# Minibinder substitutions against a transposase zinc-binding domain-containing protein

Target, from Candidatus Aminicenantes bacterium: MPKIPTHLLDIYKERRKLIKELHSVGPFIRGSVVELRHSCGKKNCKRCQSGEKHPANYLSLSLSGKTKIIYLSKKDKMRAKRWVSNYRKLLEIAEKLSWLNVQIFTGKKM

Starting binder: SERAQDAADRGFDAAQQELQDAVNRIYADGDGGDRVERIMRAFRRFNRQTDRVYRDYLRALSQ

All structures and binding changes come from computational prediction rather than measurement.

## F46Y

Problem: Does F46Y undermine what the starting binder already does against the target?

Solution: No, it is predicted to build on it. F46, on the binder's second helix, packs against target strand residues S32, V34 and S60. Tyrosine keeps that packing and adds a hydrogen bond to S32, which probably explains the gain. This mutant becomes the parent, the best design so far.

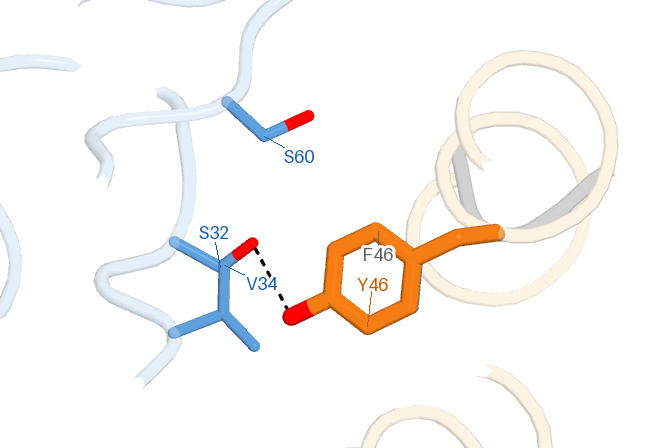
F46Y beside target S32, V34 and S60, with the old side chain gray, the new one orange and target residues blue. Only one of the repeated predictions is pictured each time, with dashes for its possible hydrogen bonds; only those that persist from model to model count as bonds in the text.

## Y27G and Y46F

Problem: Compared with the parent, do Y27G and Y46F improve binding?

Solution: No, predicted binding declines. Y27, on the binder's first helix, rests against target H38 and S39, which glycine cannot reach. Phenylalanine at 46 gives up the hydrogen bond to target S32. Either loss could matter, and neither substitution is kept.

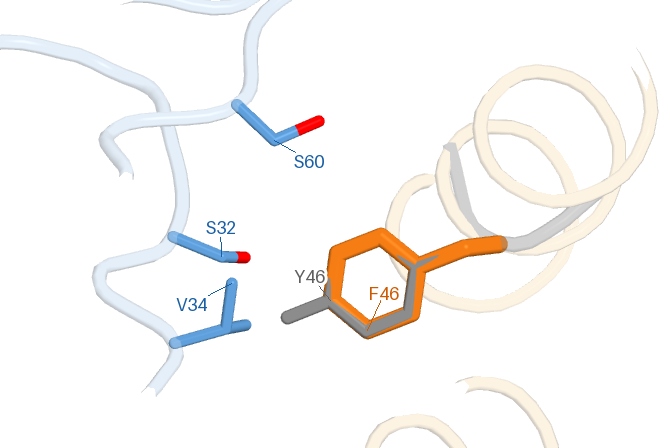
Y46F with target S32, V34 and S60.

## D9S

Problem: Does D9S disrupt the binder's association with the target?

Solution: Yes, the prediction is a severe disruption. D9, on the first helix, forms a salt bridge with R88 on a target helix. With the shorter, uncharged serine, the binder cannot be placed reliably, suggesting that this charge pair anchors it. D9 stays.

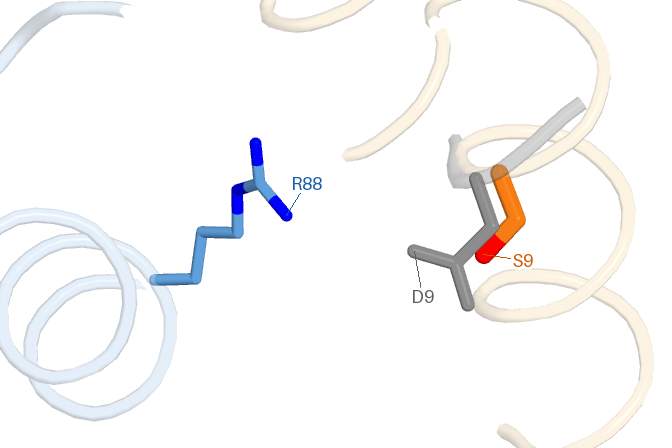
D9S with target R88.

## L61M and S62N

Problem: Would L61M and S62N hurt how this binder sticks to the target?

Solution: Yes, they are predicted to hurt badly. Near the end of the second helix, L61 lies against target L91, E92 and E95, while S62 only grazes E95. The mutant has no dependable bound structure. Flexible methionine may fit less well than leucine, but asparagine could share the blame. The parent stands.

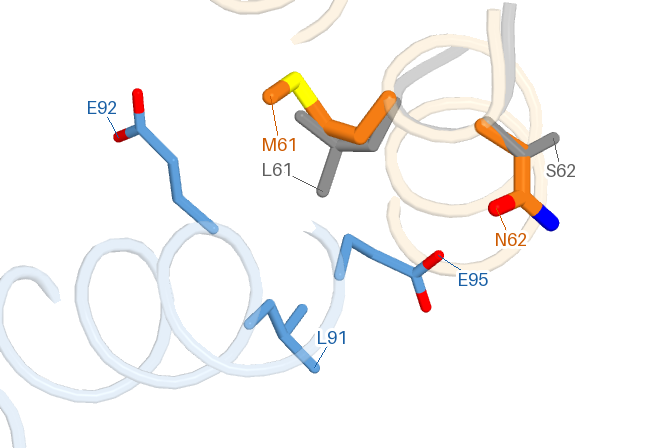
L61M and S62N with target L91, E92 and E95.

## Q5H, Q16K and Y57F

Problem: Does the mutant with Q5H, Q16K and Y57F retain less affinity than the parent?

Solution: No, it is predicted to hold more. On the first helix, H5 keeps glutamine's hydrogen bond to target E92 and adds packing and a backbone hydrogen bond with target R88. K16 trades a hydrogen bond to the backbone of target E35 for packing on that residue, still touching V34.

On the second helix, F57 loses tyrosine's hydrogen bond to the R88 backbone but stays against target R88 and L91. The histidine's new contacts may help, though no substitution can be credited alone. All three carry forward.

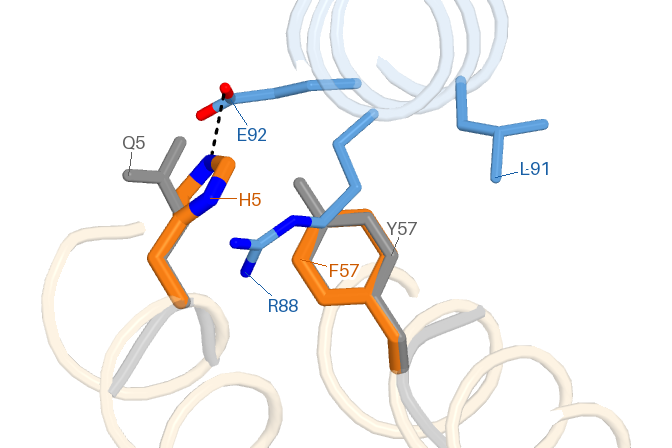
Y57F and Q5H with target R88, L91 and E92.

## Y27Q and L61D

Problem: Do Y27Q and L61D undermine what the parent does well?

Solution: Yes, heavily, according to the prediction. In the parent, Y27 hydrogen-bonds to target H38 and packs there and on S39, while L61 rests on target E92 and E95. No convincing complex emerges for the mutant. Aspartate plausibly repels those glutamates, although losing the tyrosine ring may also count. Both are dropped.

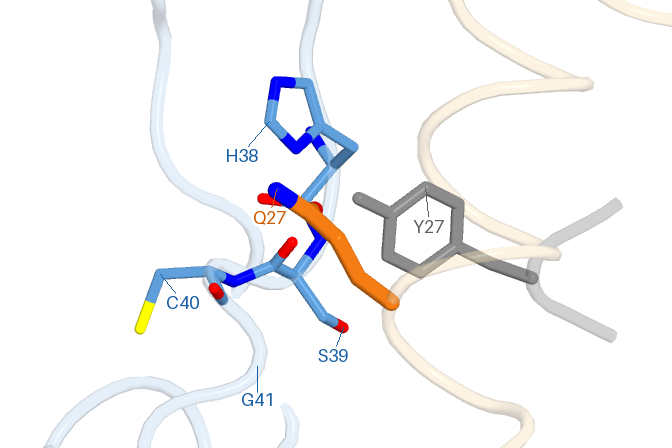
Y27Q overlaid on the parent's pose, with target H38, S39, C40 and G41.

## Y46H and T50V

Problem: Is binding improved over the parent by Y46H and T50V?

Solution: Yes, predicted binding improves. H46 preserves the hydrogen bond to target S32 and packs on S32 and V34, leaving S60. One helical turn along, V50 only brushes the target, as threonine did. Elsewhere, binder H5 and K16 gain hydrogen bonds to target R88 and the V33 backbone, respectively. The smaller polar ring may let the binder settle differently, but valine's share is unknown. This is the new parent.

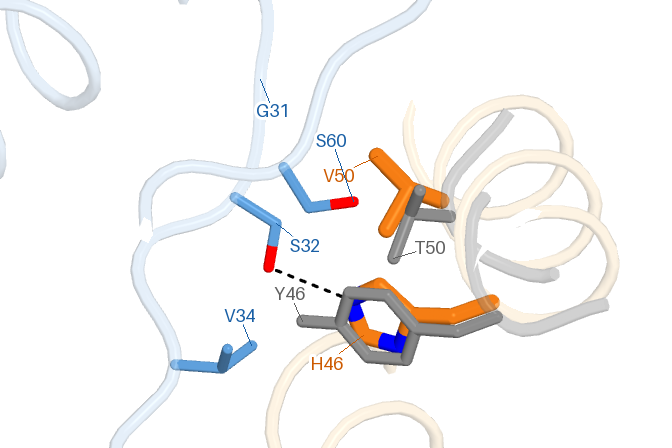
Y46H and T50V with target G31, S32, V34 and S60.

## A8M and Y54M

Problem: Do A8M and Y54M disrupt association with the target?

Solution: Yes, modelled association is far weaker. A8, on the first helix, tucks against target R88, whereas methionine finds no lasting contact. Y54, on the second, touches target R30, Y87 and L91 and hydrogen-bonds to the G31 backbone. M54 reaches only R88 and L91. Binder H5 also loses packing and a hydrogen bond with R88, perhaps because M8 crowds that spot. The parent is unchanged.

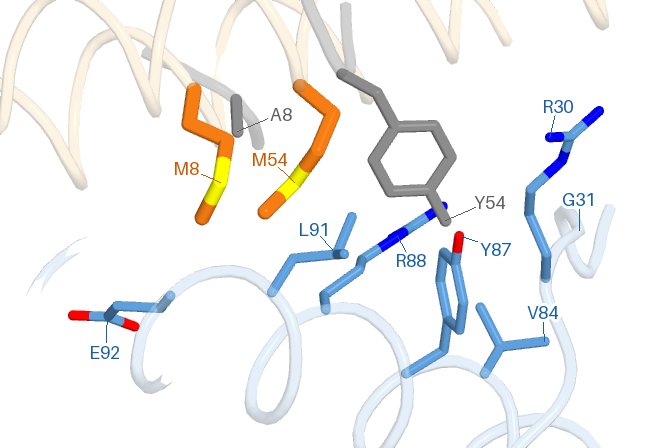
Y54M and A8M with target R30, G31, Y87, R88 and L91.

## I39T

Problem: Would I39T hurt how the binder sticks?

Solution: No, it likely has no real effect on predicted binding. Neither isoleucine nor threonine at this second-helix position makes a persistent target contact, which probably explains why the added polarity is tolerated. The parent keeps I39.

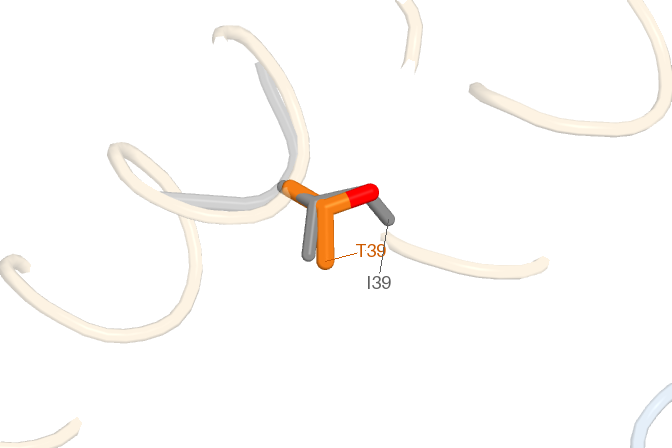
I39T, with no target residue near enough to draw.

## K16L, R35N and L61R

Problem: Does the mutant with K16L, R35N and L61R retain less affinity?

Solution: Yes, it is predicted to retain far less, and its placement is uncertain. Leucine cannot reproduce K16's side-chain hydrogen bond to the target V33 backbone. R35, on the second helix, has no regular target contact to lose. Arginine at 61 might seem suited to target E92 and E95, but any benefit fails to show in this combination. None is kept.

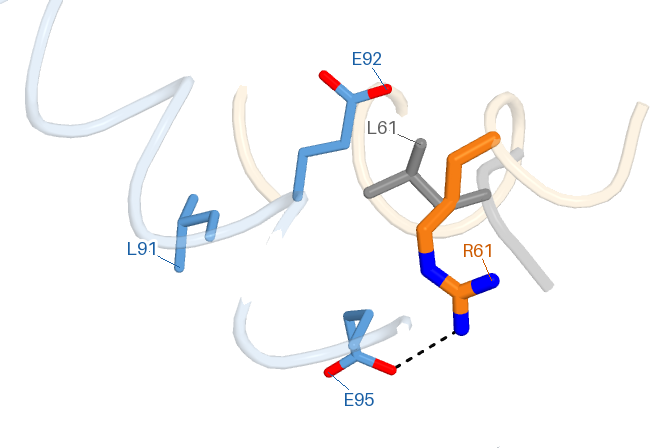
L61R with target L91, E92 and E95.

## Y27K and F43W

Problem: Do Y27K and F43W undermine the parent's hold on the target?

Solution: Yes, the predicted loss is large, with no trustworthy bound arrangement. F43, on the second helix, nestles among target strand residues L36, S60 and I69, where tryptophan may be too bulky. Lysine also removes Y27's ring from target H38, so the cause stays open. The parent remains.

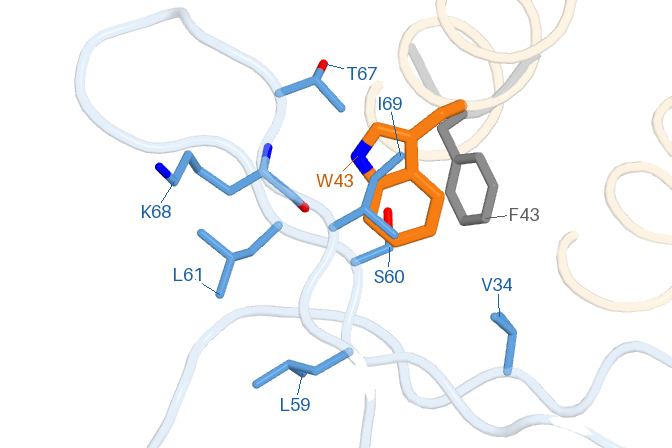
F43W overlaid on the parent's pose, with target V34, S60, T67 and I69.

## Y54N

Problem: Compared with the parent, does Y54N improve binding?

Solution: No, predicted binding is on a par. Asparagine keeps the contact with target L91 but gives up R30, Y87 and the hydrogen bond to G31, while binder F57 picks up target E92. The large ring is apparently dispensable, so its removal alone is unlikely to explain the A8M and Y54M result. The parent keeps Y54.

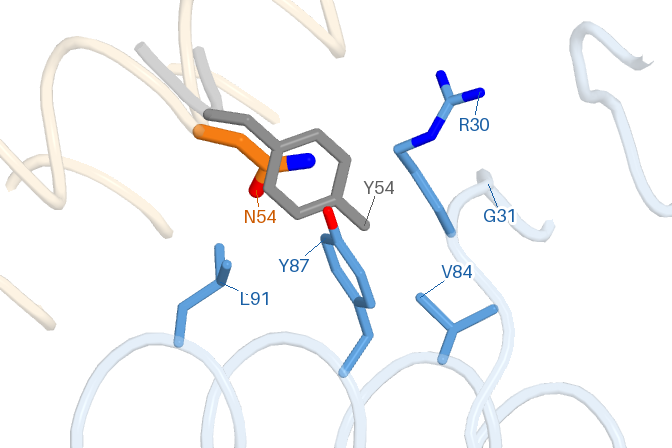
Y54N with target R30, G31, Y87 and L91.

## H5Q, H46F and F57Y

Problem: Do H5Q, H46F and F57Y disrupt association?

Solution: Yes, predicted association drops sharply. H5 packs and hydrogen-bonds with target R88 and E92, but glutamine scarcely reaches them. F46 still packs on the target strands, without the hydrogen bond to S32. Y57 regains its bond to the target R88 backbone, apparently too little to compensate. These reversions to starting residues are discarded.

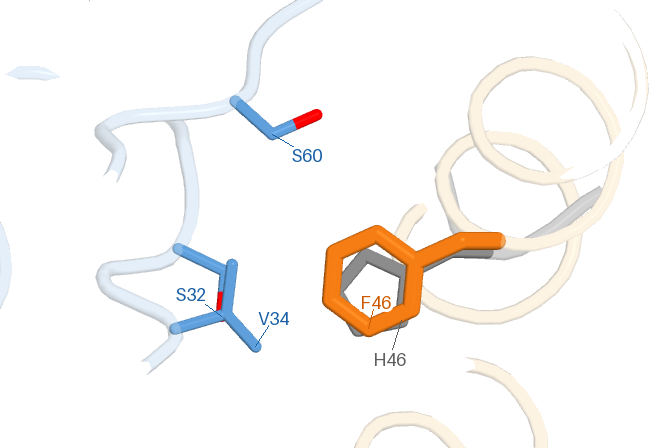
H46F with target S32, V34 and S60.

## H5K and L58M

Problem: Would H5K and L58M hurt how the binder sticks?

Solution: Yes, they are expected to hurt considerably. K5 forms a salt bridge with target E92 but abandons target R88, whose positive charge may repel it. On the second helix, M58 touches target L91 and E95 just as leucine does. Losing histidine's contacts is a plausible cause, though methionine is not cleared. Neither is kept.

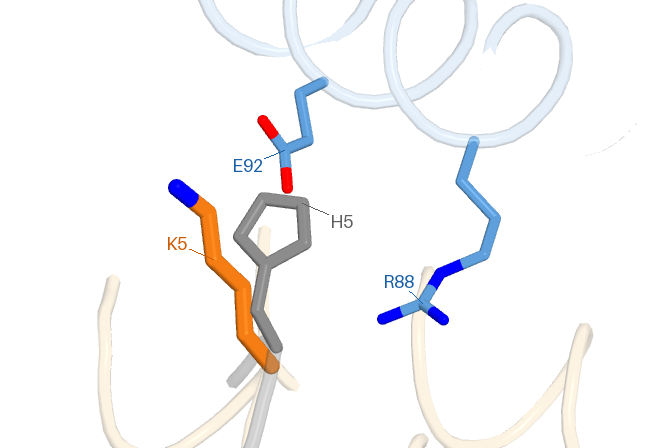
H5K with target R88 and E92.

## F12H and L58F

Problem: Does the mutant with F12H and L58F retain less affinity?

Solution: Yes, much less in the prediction. F12, on the first helix, only skims the target. Histidine there packs and hydrogen-bonds with target S32, but binder H46 loses its packing on that serine, so the two may compete. F58 keeps target E95 and loses L91, perhaps because its ring fits poorly. The parent stays.

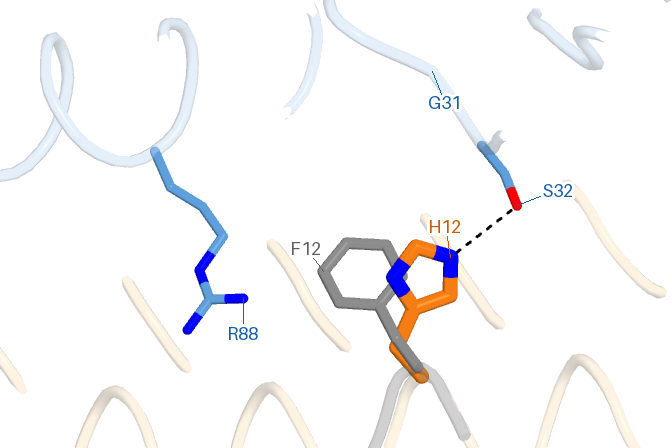
F12H with target G31, S32 and R88.

## Y54A, F57S and S62M

Problem: Do Y54A, F57S and S62M undermine what the parent does well?

Solution: Yes, predicted binding falls steeply, and no reliable complex is found. Alanine and serine remove both rings that cover target L91, along with F57's packing on target R88. Methionine replaces a serine at the fringe of target E95. Since Y54N is tolerated, losing F57 or both rings together is a reasonable suspect. All three are dropped.

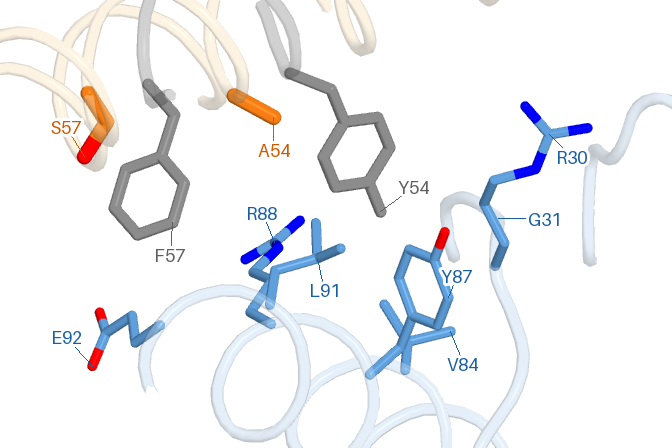
Y54A and F57S with target R30, Y87, R88 and L91.

## K16M and Q20H

Problem: Is binding improved over the parent by K16M and Q20H?

Solution: No, predicted binding declines greatly, leaving the binder's position in doubt. K16 and Q20, on the first helix, hydrogen-bond to the target backbone at V33 and R37, respectively, and Q20 also packs on target L36. Methionine lacks lysine's donor group, and histidine may not match glutamine's reach. Either could loosen the hold on this strand, and the parent keeps K16 and Q20.

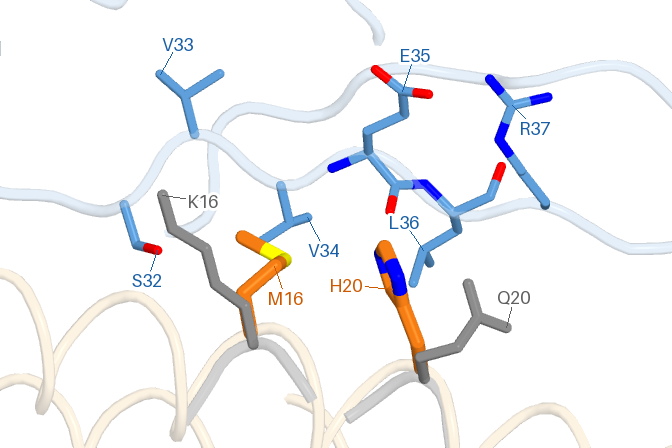
K16M and Q20H overlaid on the parent's pose, with target V33, L36 and R37.

## Y54N and L58V

Problem: Do Y54N and L58V disrupt association with the target?

Solution: No, they are predicted to promote it. N54 again trades tyrosine's wider contacts for target L91 alone, while V58 keeps leucine's packing on target L91 and E95. Binder F57 gains contact with target E92, and binder S62 hydrogen-bonds to E95, although binder H5 loses its hydrogen bond to target R88.

Y54N alone is neutral, so the gain points to L58V, at least alongside N54. The shorter valine may let this end of the helix sit closer. Both carry forward.

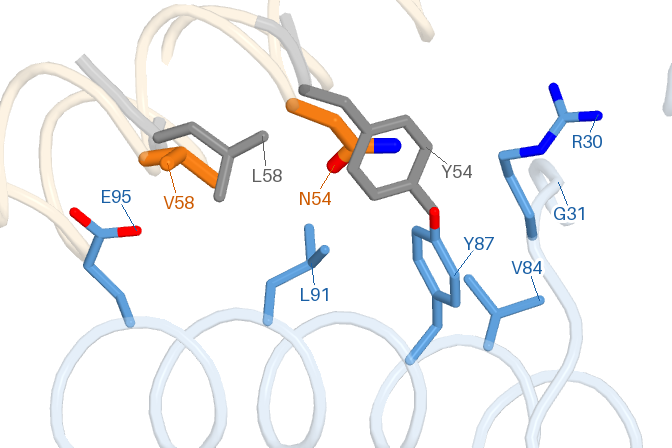
Y54N and L58V with target R30, Y87, L91 and E95.

## The resulting design

The best design carries Q5H, Q16K, F46H, T50V, Y54N, Y57F and L58V. Its interface is confidently modelled, and it is predicted to bind far better than the starting binder.

Final binder: SERAHDAADRGFDAAKQELQDAVNRIYADGDGGDRVERIMRAFRRHNRQVDRVNRDFVRALSQ

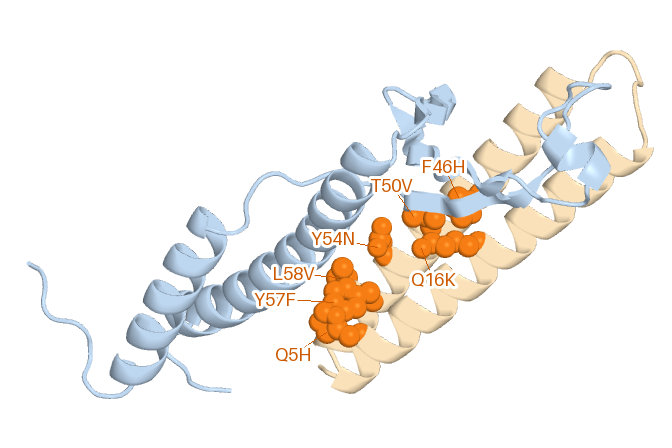
The whole final complex, with the target pale blue, the binder pale orange and side chains that differ from the start as orange spheres.

## What this target wants from a binder

Against the target helix, the predictions favor aspartate at binder position 9 for R88, histidine at 5 for R88 and E92, and nonpolar packing from F57, a compact V58 and L61. Position 54 needs no large ring.

Along the target strands, they favor a ring at 46 that can hydrogen-bond to S32, and polar side chains at 16 and 20 that reach the backbone. Binder L19, M40 and F43 supply hydrophobic packing around target V34, L36 and I69. Binder N47 hydrogen-bonds to target S60, and binder D51 pairs with target R30, though these two are never varied.

The clearest thing to avoid is losing the charge at binder position 9. The predictions also disfavor mutants that enlarge A8, F43 or residue 58, or replace H5, F12, K16, Q20, Y27 or L61, but those warnings are less certain because each comes from combined substitutions.